Biochemist: The site on this bacterial N-acetylglutamate synthase is mostly beta strand, with nonpolar side chains lying among charged and polar ones. How does a minibinder cover the greasy parts while accommodating groups that would otherwise be in water?

The target sequence: MKYHHKQFRAVQNTKNGETSTDTVFTYYQHGKILTGDYSGGQILKGHLIGLVDENGQIDMRYHQINTKGELMTGTCFSKPEIMPNGKIRLHEIWEWTSGDRSKGTSILEEL

The 80-residue starting binder: QQNLFSPAENRRLYNRAMRRLRRLMRRLARRARRSGGSSGVLSAAARRRMRRMFEDAARRALEEGDTRALLTLAYFAADQ

Folding the sequences together gives this model.
């Protein structure tokens, strides 16, 4: 799976998450190393780094500053699906490593 | 929170997601043994963390009646 220079939009998140349909991600990939930036909605600025396995699954860490000025951190596993139009949908399980340390799910779709 | 399905339907979806998780964990373990632990596969520690995160998210989704989260989990664990 190649993520380099691809953009994604959050299309679903559990209510304890901070991403929304206003949140846009830009991914960069060099070998198995993924990095990314995101912002929008409740998120002023976010960054992630992760490892991509042979099937395109991503084990990632993220940190972000929200519109309340809080620094939030977490982990995420992301699994790709190729949609009928050829674009990528990402199914994610995540957990906060700051705040209440709750867990959730999300879906991103390639723009 | 969206309750698209009944509590019984959500319970069935939860059970399906958990069965799929067990299959996914076995599949990932087989890949790791075949690879000899190469960088192209998840480590044992990462697989344990994934299982724990999935299980906790699934319990939360079931408790809250969150059908969309249960569907996301079922797709996350689906065979490819």
């Amino acid at each position: 799976m190649k993520y380099h220079h691809k953009q994604f939009r959050a299309v679903q998140n559990t209510k304890n998450g901070e991403t929304s349909t206003d949140t846009v991600f830009t991914y960069y990939q060099h070998g198995k190393i993924l990095t990314g930036d995101y912002s929008g909605g409740q998120i002023l600025k976010g960054h992630l780094i992760g490892l991509v396995d042979e099937n395109g699954q991503i084990d990632m860490r993220y940190h972000q500053i929200n519109t309340k000025g809080e620094l939030m951190t977490g982990t995420c596993f992301s699994k790709p699906e190729i949609m009928p139009n050829g674009k990528i949908r990402l199914h994610e399980i995540w957990e906060w490593t700051s705040g209440d340390r709750s867990k959730g799910t999300s879906i991103l779709e390639e723009l | 929170q969206q309750n698209l399905f009944s509590p019984a339907e959500n319970r069935r979806l939860y059970n399906r997601a958990m069965r799929r998780l067990r299959r996914l964990m076995r599949r990932l373990a087989r890949r790791a043994r075949r690879s000899g632990g190469s960088s192209g596969v998840l480590s044992a520690a990462a697989r344990r963390r994934m299982r724990r995160m999935f299980e906790d998210a699934a319990r939360r989704a079931l408790e809250e009646g969150d059908t969309r989260a249960l569907l996301t989990l079922a797709y996350f664990a689906a065979d490819q």

Structural biologist: We can follow that one substitution at a time, each made in the best design so far, the current lead. The complexes are computer models, and every binding outcome is a prediction drawn from them rather than a measurement.

Biochemist: The first trial is Ser39Pro, in a binder loop. What happens?

Structural biologist: Computed binding is essentially unchanged. Serine rests against target Lys32, whereas proline only grazes it, which suggests that this contact contributes little. The starting design remains the current lead.

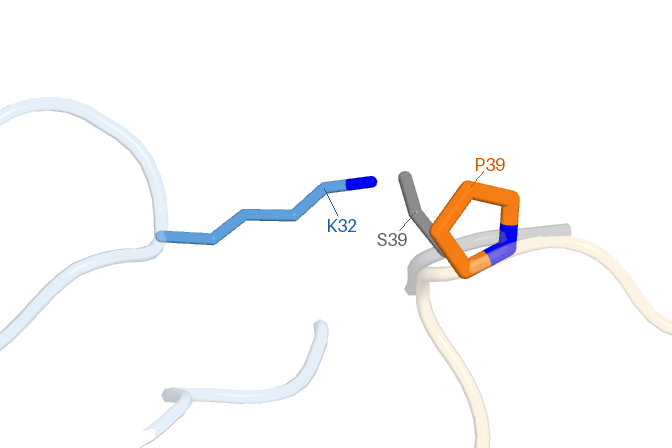
Ser39Pro near target Lys32, with the old side chain in gray, the new one in orange and target residues in blue. Dashes in these pictures mark polar contacts in a single prediction; a bond that most other predictions lack is treated as absent in the text.

Biochemist: What about Asp56Ile, in the binder's second helix?

Structural biologist: Computed binding goes down sharply. Aspartate lies against target Lys103 and forms a salt bridge with it. Isoleucine keeps the contact but cannot pair with the charge. The cost could come from the lost bridge or from a bulky nonpolar group beside the lysine, and this trial cannot separate the two. Asp56 stays.

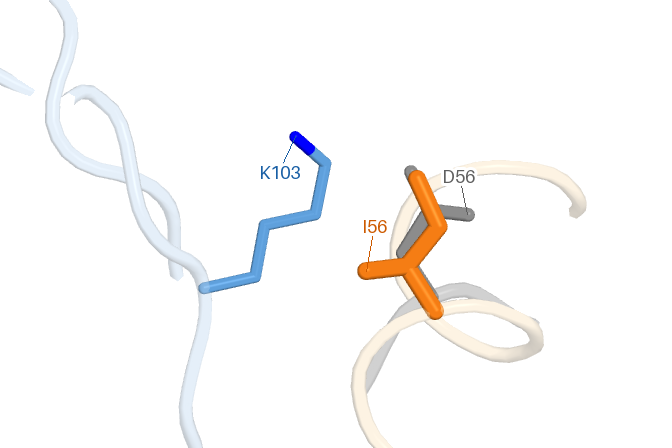
Asp56Ile beside target Lys103.

Biochemist: And Phe54Ile, on the same helix?

Structural biologist: That is computed to be favorable, and it enters the current lead. Both side chains contact target Ile93. Elsewhere, binder Ala57 now meets target Lys103, and binder Tyr75 gains packing and a backbone hydrogen bond with target Lys79. That lysine loses its contact with binder Gln80 and is no longer near the like charge of binder Arg27. The smaller side chain may let the helices settle more comfortably on the strands.

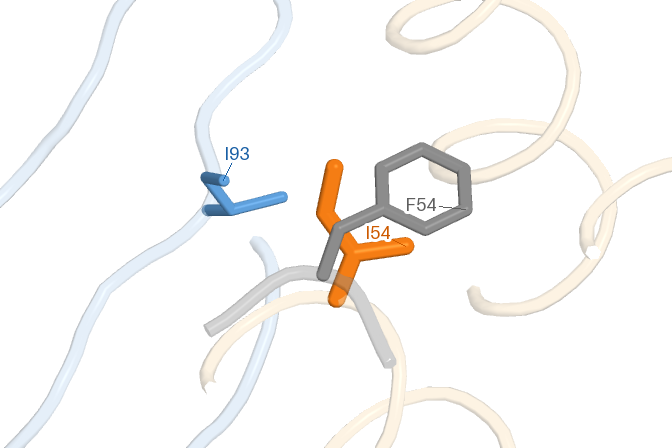
Phe54Ile with target Ile93.

Biochemist: Next door, how does Met53Ile fare?

Structural biologist: Computed binding goes up, so Ile53 is carried forward with Ile54. Like methionine, it touches target Phe77, Ile93, Trp94, Glu95 and Lys103. Binder Leu42 loses contact with target Phe77, and binder Arg49 loses a hydrogen bond to target Thr75, so the contacts do not explain the gain. Perhaps the less flexible isoleucine gives up less freedom when it covers this patch.

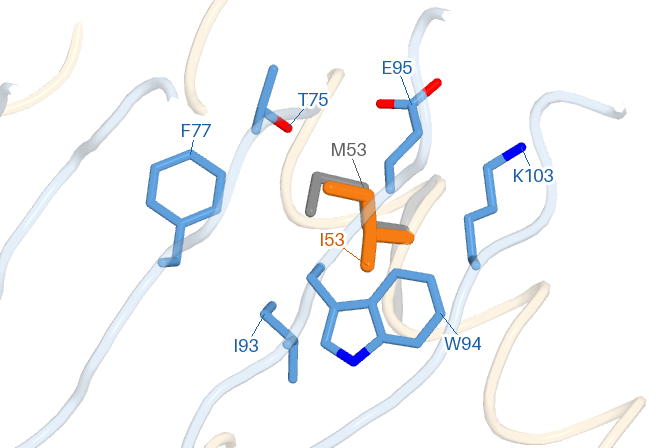
Met53Ile among target Thr75, Phe77, Ile93, Trp94, Glu95 and Lys103.

Biochemist: What does Thr72Ile do in the third helix?

Structural biologist: It is computed to be strongly unfavorable. Threonine sits against target Thr105, but the variant cannot be placed reliably on the target, so its contacts are unknown. Isoleucine replaces the hydroxyl with an ethyl group, and this spot may tolerate the extra bulk or lost polarity poorly. Thr72 is kept.

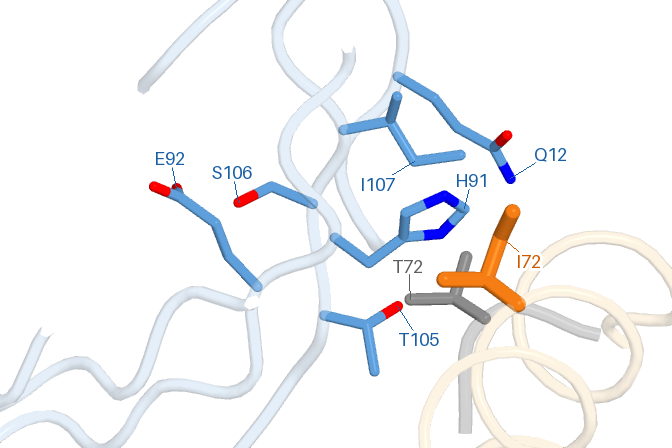
Thr72Ile overlaid on the earlier design's pose, with target Gln12, His91, Thr105 and Ile107.

Biochemist: Back in the second helix, what comes of Arg52Trp?

Structural biologist: Computed binding goes down a long way, and the substitution is dropped. Arginine only brushes target Lys103, yet with tryptophan the model finds no dependable arrangement of the complex. So faint a contact does not account for so large a loss.

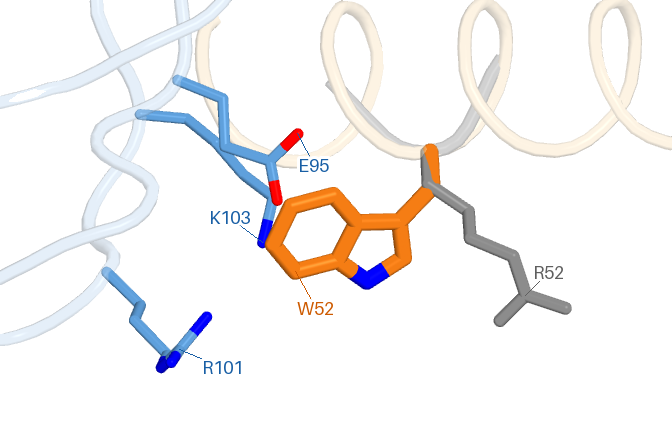
Arg52Trp superimposed on the earlier design's pose, near target Glu95, Arg101 and Lys103.

Biochemist: How does Asp56Thr compare with the current lead?

Structural biologist: Computed binding holds about level, so Asp56 remains. Threonine still touches target Lys103, although the salt bridge is gone, as is binder Ala57's contact with that lysine. The bridge therefore looks dispensable, at least in this lead. Isoleucine's earlier penalty may owe more to its size and greasiness, since threonine is smaller and retains a polar group.

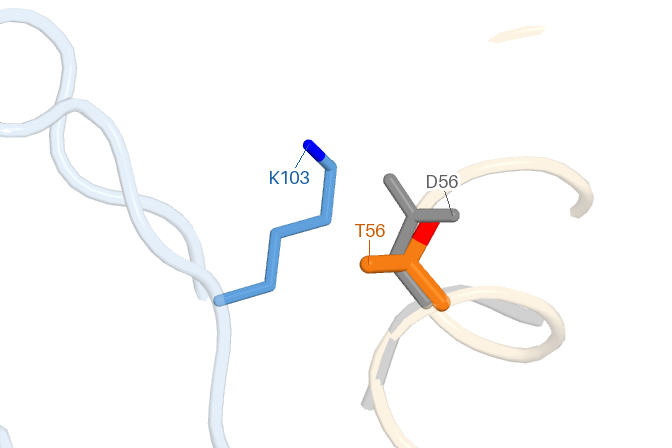
Asp56Thr next to target Lys103.

Biochemist: What about Ala78Pro, in the loop at the binder's tail?

Structural biologist: The change is computed to be very unfavorable and is set aside. Alanine makes a backbone hydrogen bond to target Lys79, while the proline variant has no trustworthy placement. Proline lacks an amide hydrogen and restricts the backbone, either of which could disrupt the tail's pairing with the target strand.

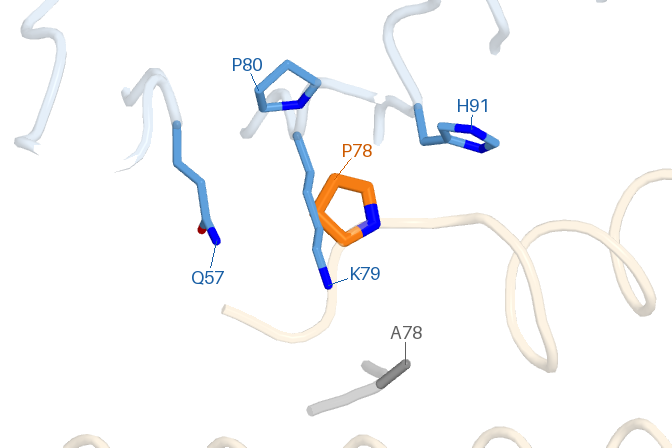
Ala78Pro laid over the earlier design's pose, with target Gln57, Lys79, Pro80 and His91.

Biochemist: And Thr72Ser?

Structural biologist: Computed binding goes down. Serine exchanges threonine's contact with target Thr105 for a hydrogen bond to target His91 and contact with target Ile107, while binder Ala57 leaves target Lys103. A new hydrogen bond need not be a net gain. Taken with the isoleucine result, this suggests that threonine offers a suitable balance of size and polarity, and it stays.

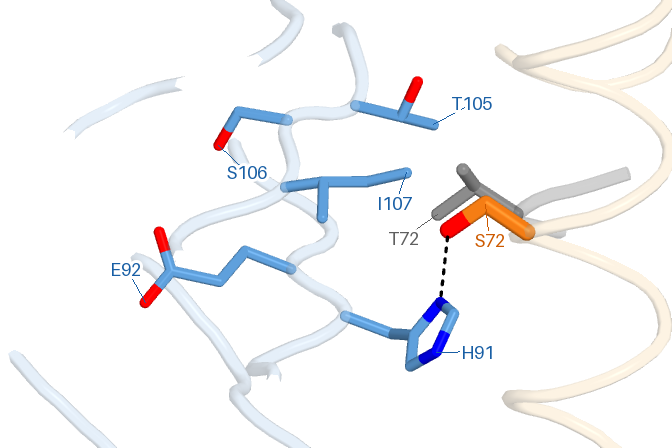
Thr72Ser with target His91, Glu92, Thr105, Ser106 and Ile107.

Biochemist: What is the outcome for Met50Leu, in the second helix?

Structural biologist: Computed binding goes down steeply, so Met50 is retained. Both residues lie against target Phe77, but with leucine, binder Ile53 loses its contact with target Trp94. A branched side chain may fit the phenyl ring differently and disturb the neighboring packing.

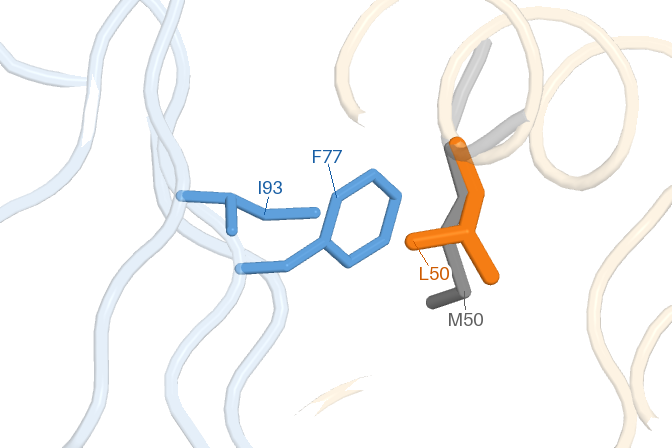
Met50Leu beside target Phe77 and Ile93.

Biochemist: How does Ile53Trp turn out?

Structural biologist: It is computed to be highly unfavorable. On the target, tryptophan keeps Ile93, Trp94 and Lys103, adds Gly104 and hydrogen bonds to the Trp94 backbone, but gives up Phe77 and Glu95. The binder shifts, its Gly40 forming a backbone hydrogen bond with target Glu54, and its Ala46 and Phe76 reaching target Phe77 and His91, respectively. Binder Asp56 and Ala57 both lose target Lys103, salt bridge included. The large ring seems to force a poorer overall fit despite the new contacts. Ile53 stays.

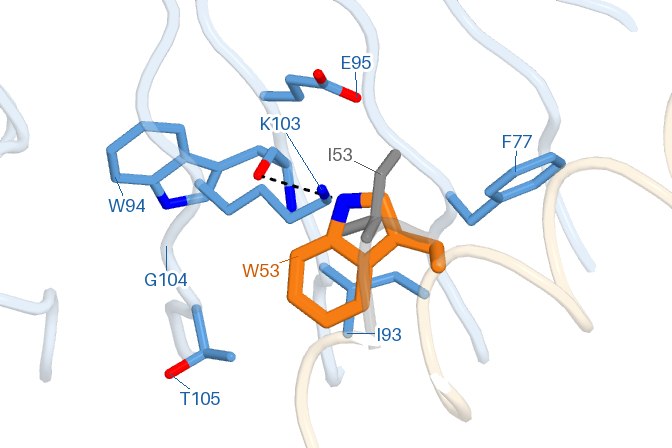
Ile53Trp among target Phe77, Ile93, Trp94, Glu95, Lys103 and Gly104.

Biochemist: What happens with Met50Ile?

Structural biologist: Computed binding goes down markedly, leaving the current lead as it is. Isoleucine still contacts target Phe77, and binder Arg52 now lies close to the like charge of target Lys103. That repulsion may contribute, but branching is what isoleucine shares with leucine, which points toward a problem of shape.

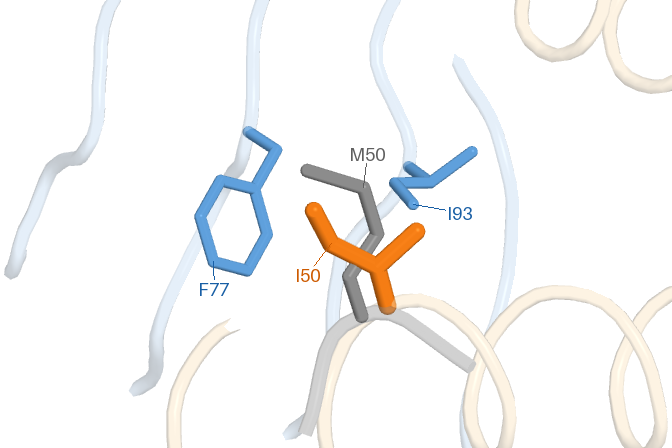
Met50Ile with target Phe77 and Ile93.

Biochemist: And Met50Trp?

Structural biologist: That is computed to be strongly unfavorable too, and Met50 remains. No reliable complex emerges to show what becomes of the contact with target Phe77. All three replacements are hydrophobic, so I infer that methionine's slender, flexible chain is what suits this position.

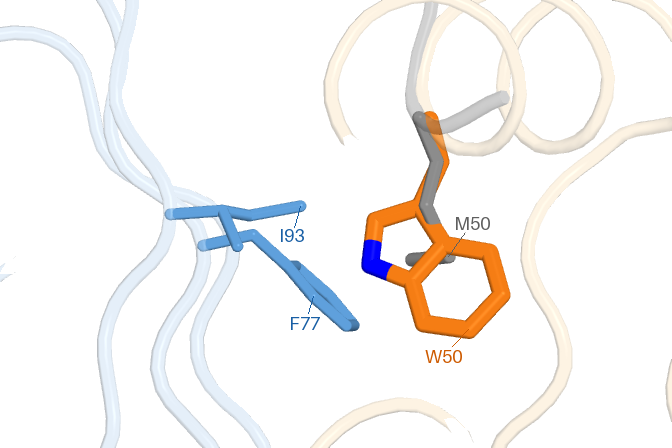
Met50Trp shown with target Phe77 and Ile93.

Biochemist: What does the Arg52Tyr trial give?

Structural biologist: Computed binding goes down heavily. As with tryptophan, arginine's glancing contact with target Lys103 gives way to a complex too uncertain to interpret. Arginine may help through its charge or its good helix propensity, though the contacts establish neither. It is kept.

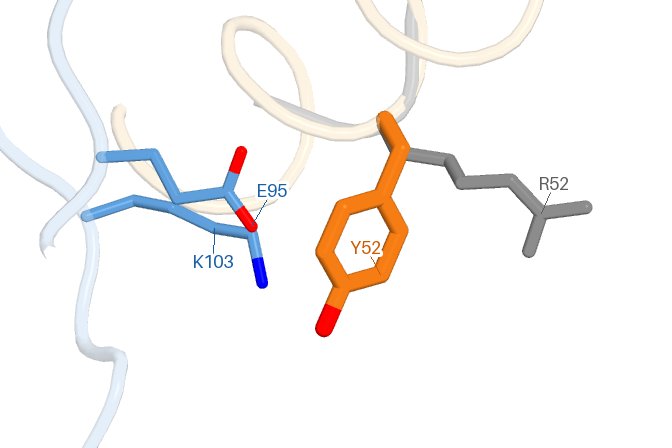
Arg52Tyr placed on the earlier design's pose, near target Glu95 and Lys103.

Biochemist: How about Ala78Ser, in the tail?

Structural biologist: Computed binding goes up, and this becomes the current lead. Serine preserves alanine's backbone hydrogen bond to target Lys79, and binder Gln80 gains a backbone hydrogen bond to the same residue. The new hydroxyl has no evident partner on the target, so it may act indirectly, by favoring a tail shape that lies along the strand.

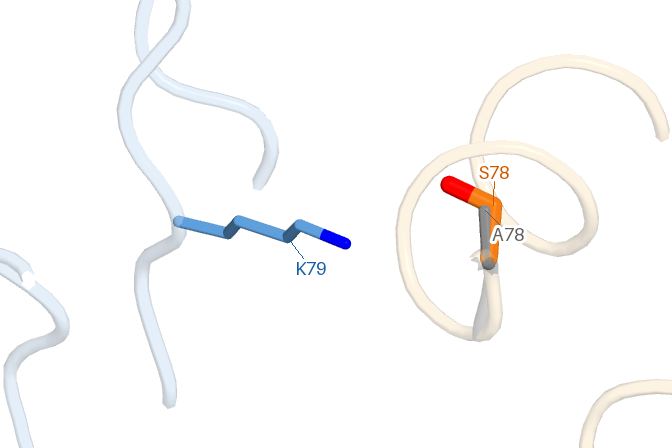
Ala78Ser beside target Lys79.

Biochemist: What follows from Ala46Met, in the second helix?

Structural biologist: The substitution is computed to be very unfavorable. Alanine makes only marginal contact with target Asp59 and Phe77, and methionine merely skims those two and Arg61. Meanwhile binder Arg49, one helical turn away, loses both its salt bridge to target Asp59 and its packing against Phe77. The longer side chain probably crowds it aside. Ala46 stays.

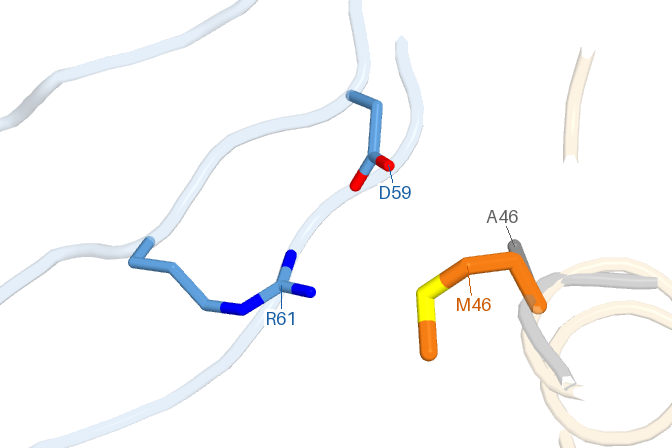
Ala46Met near target Asp59 and Arg61.

Biochemist: And Gln80Ile, at the binder's C terminus?

Structural biologist: Computed binding goes down, so Gln80 is retained. Glutamine's backbone hydrogen bond to target Lys79 disappears, and isoleucine hardly reaches target Gln57 and Lys79. A branched, nonpolar side chain may sit poorly in these polar surroundings and draw the backbone out of position.

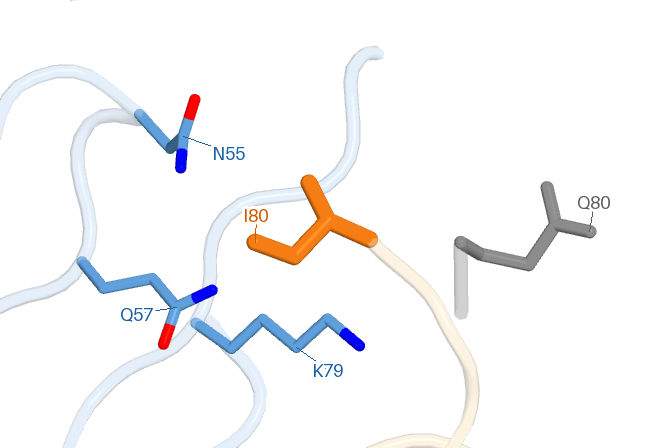
Gln80Ile with target Asn55, Gln57 and Lys79.

Biochemist: Which design comes out best overall?

Structural biologist: The one carrying Met53Ile, Phe54Ile and Ala78Ser. Its computed binding is far better than that of the start, and its interface is predicted with confidence.

Its sequence: QQNLFSPAENRRLYNRAMRRLRRLMRRLARRARRSGGSSGVLSAAARRRMRRIIEDAARRALEEGDTRALLTLAYFASDQ

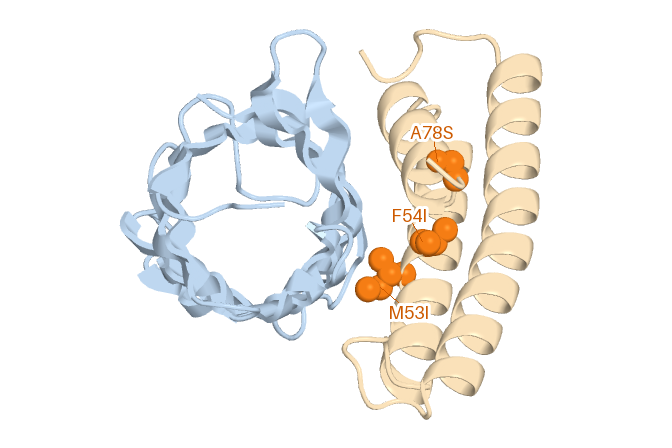
The whole final complex, with the target in pale blue, the binder in pale orange and the side chains that differ from the start as orange spheres.

Biochemist: So what does this target want from a binder?

Structural biologist: The predictions favor closely fitted aliphatic side chains over target Phe77 and Ile93: flexible methionine at binder position 50 and isoleucines at 53 and 54. Around them, they favor a small residue at 46, leaving binder Arg49 free to pair with target Asp59, and a small polar residue at 56 beside target Lys103. Arginine is preferred to the aromatics tried at 52, for reasons that remain unclear.

Farther along the binder, Thr72 and Leu73 cover target Thr105, with threonine preferred to serine or isoleucine at 72. Binder Tyr75 and Phe76, neither of them varied, add aromatic packing and join binder Ser78 and Gln80 in making backbone hydrogen bonds to target Lys79. The predictions argue against branching at 50, tryptophan at 50 or 53, a long side chain at 46, isoleucine at 56 or 80, and proline at 78.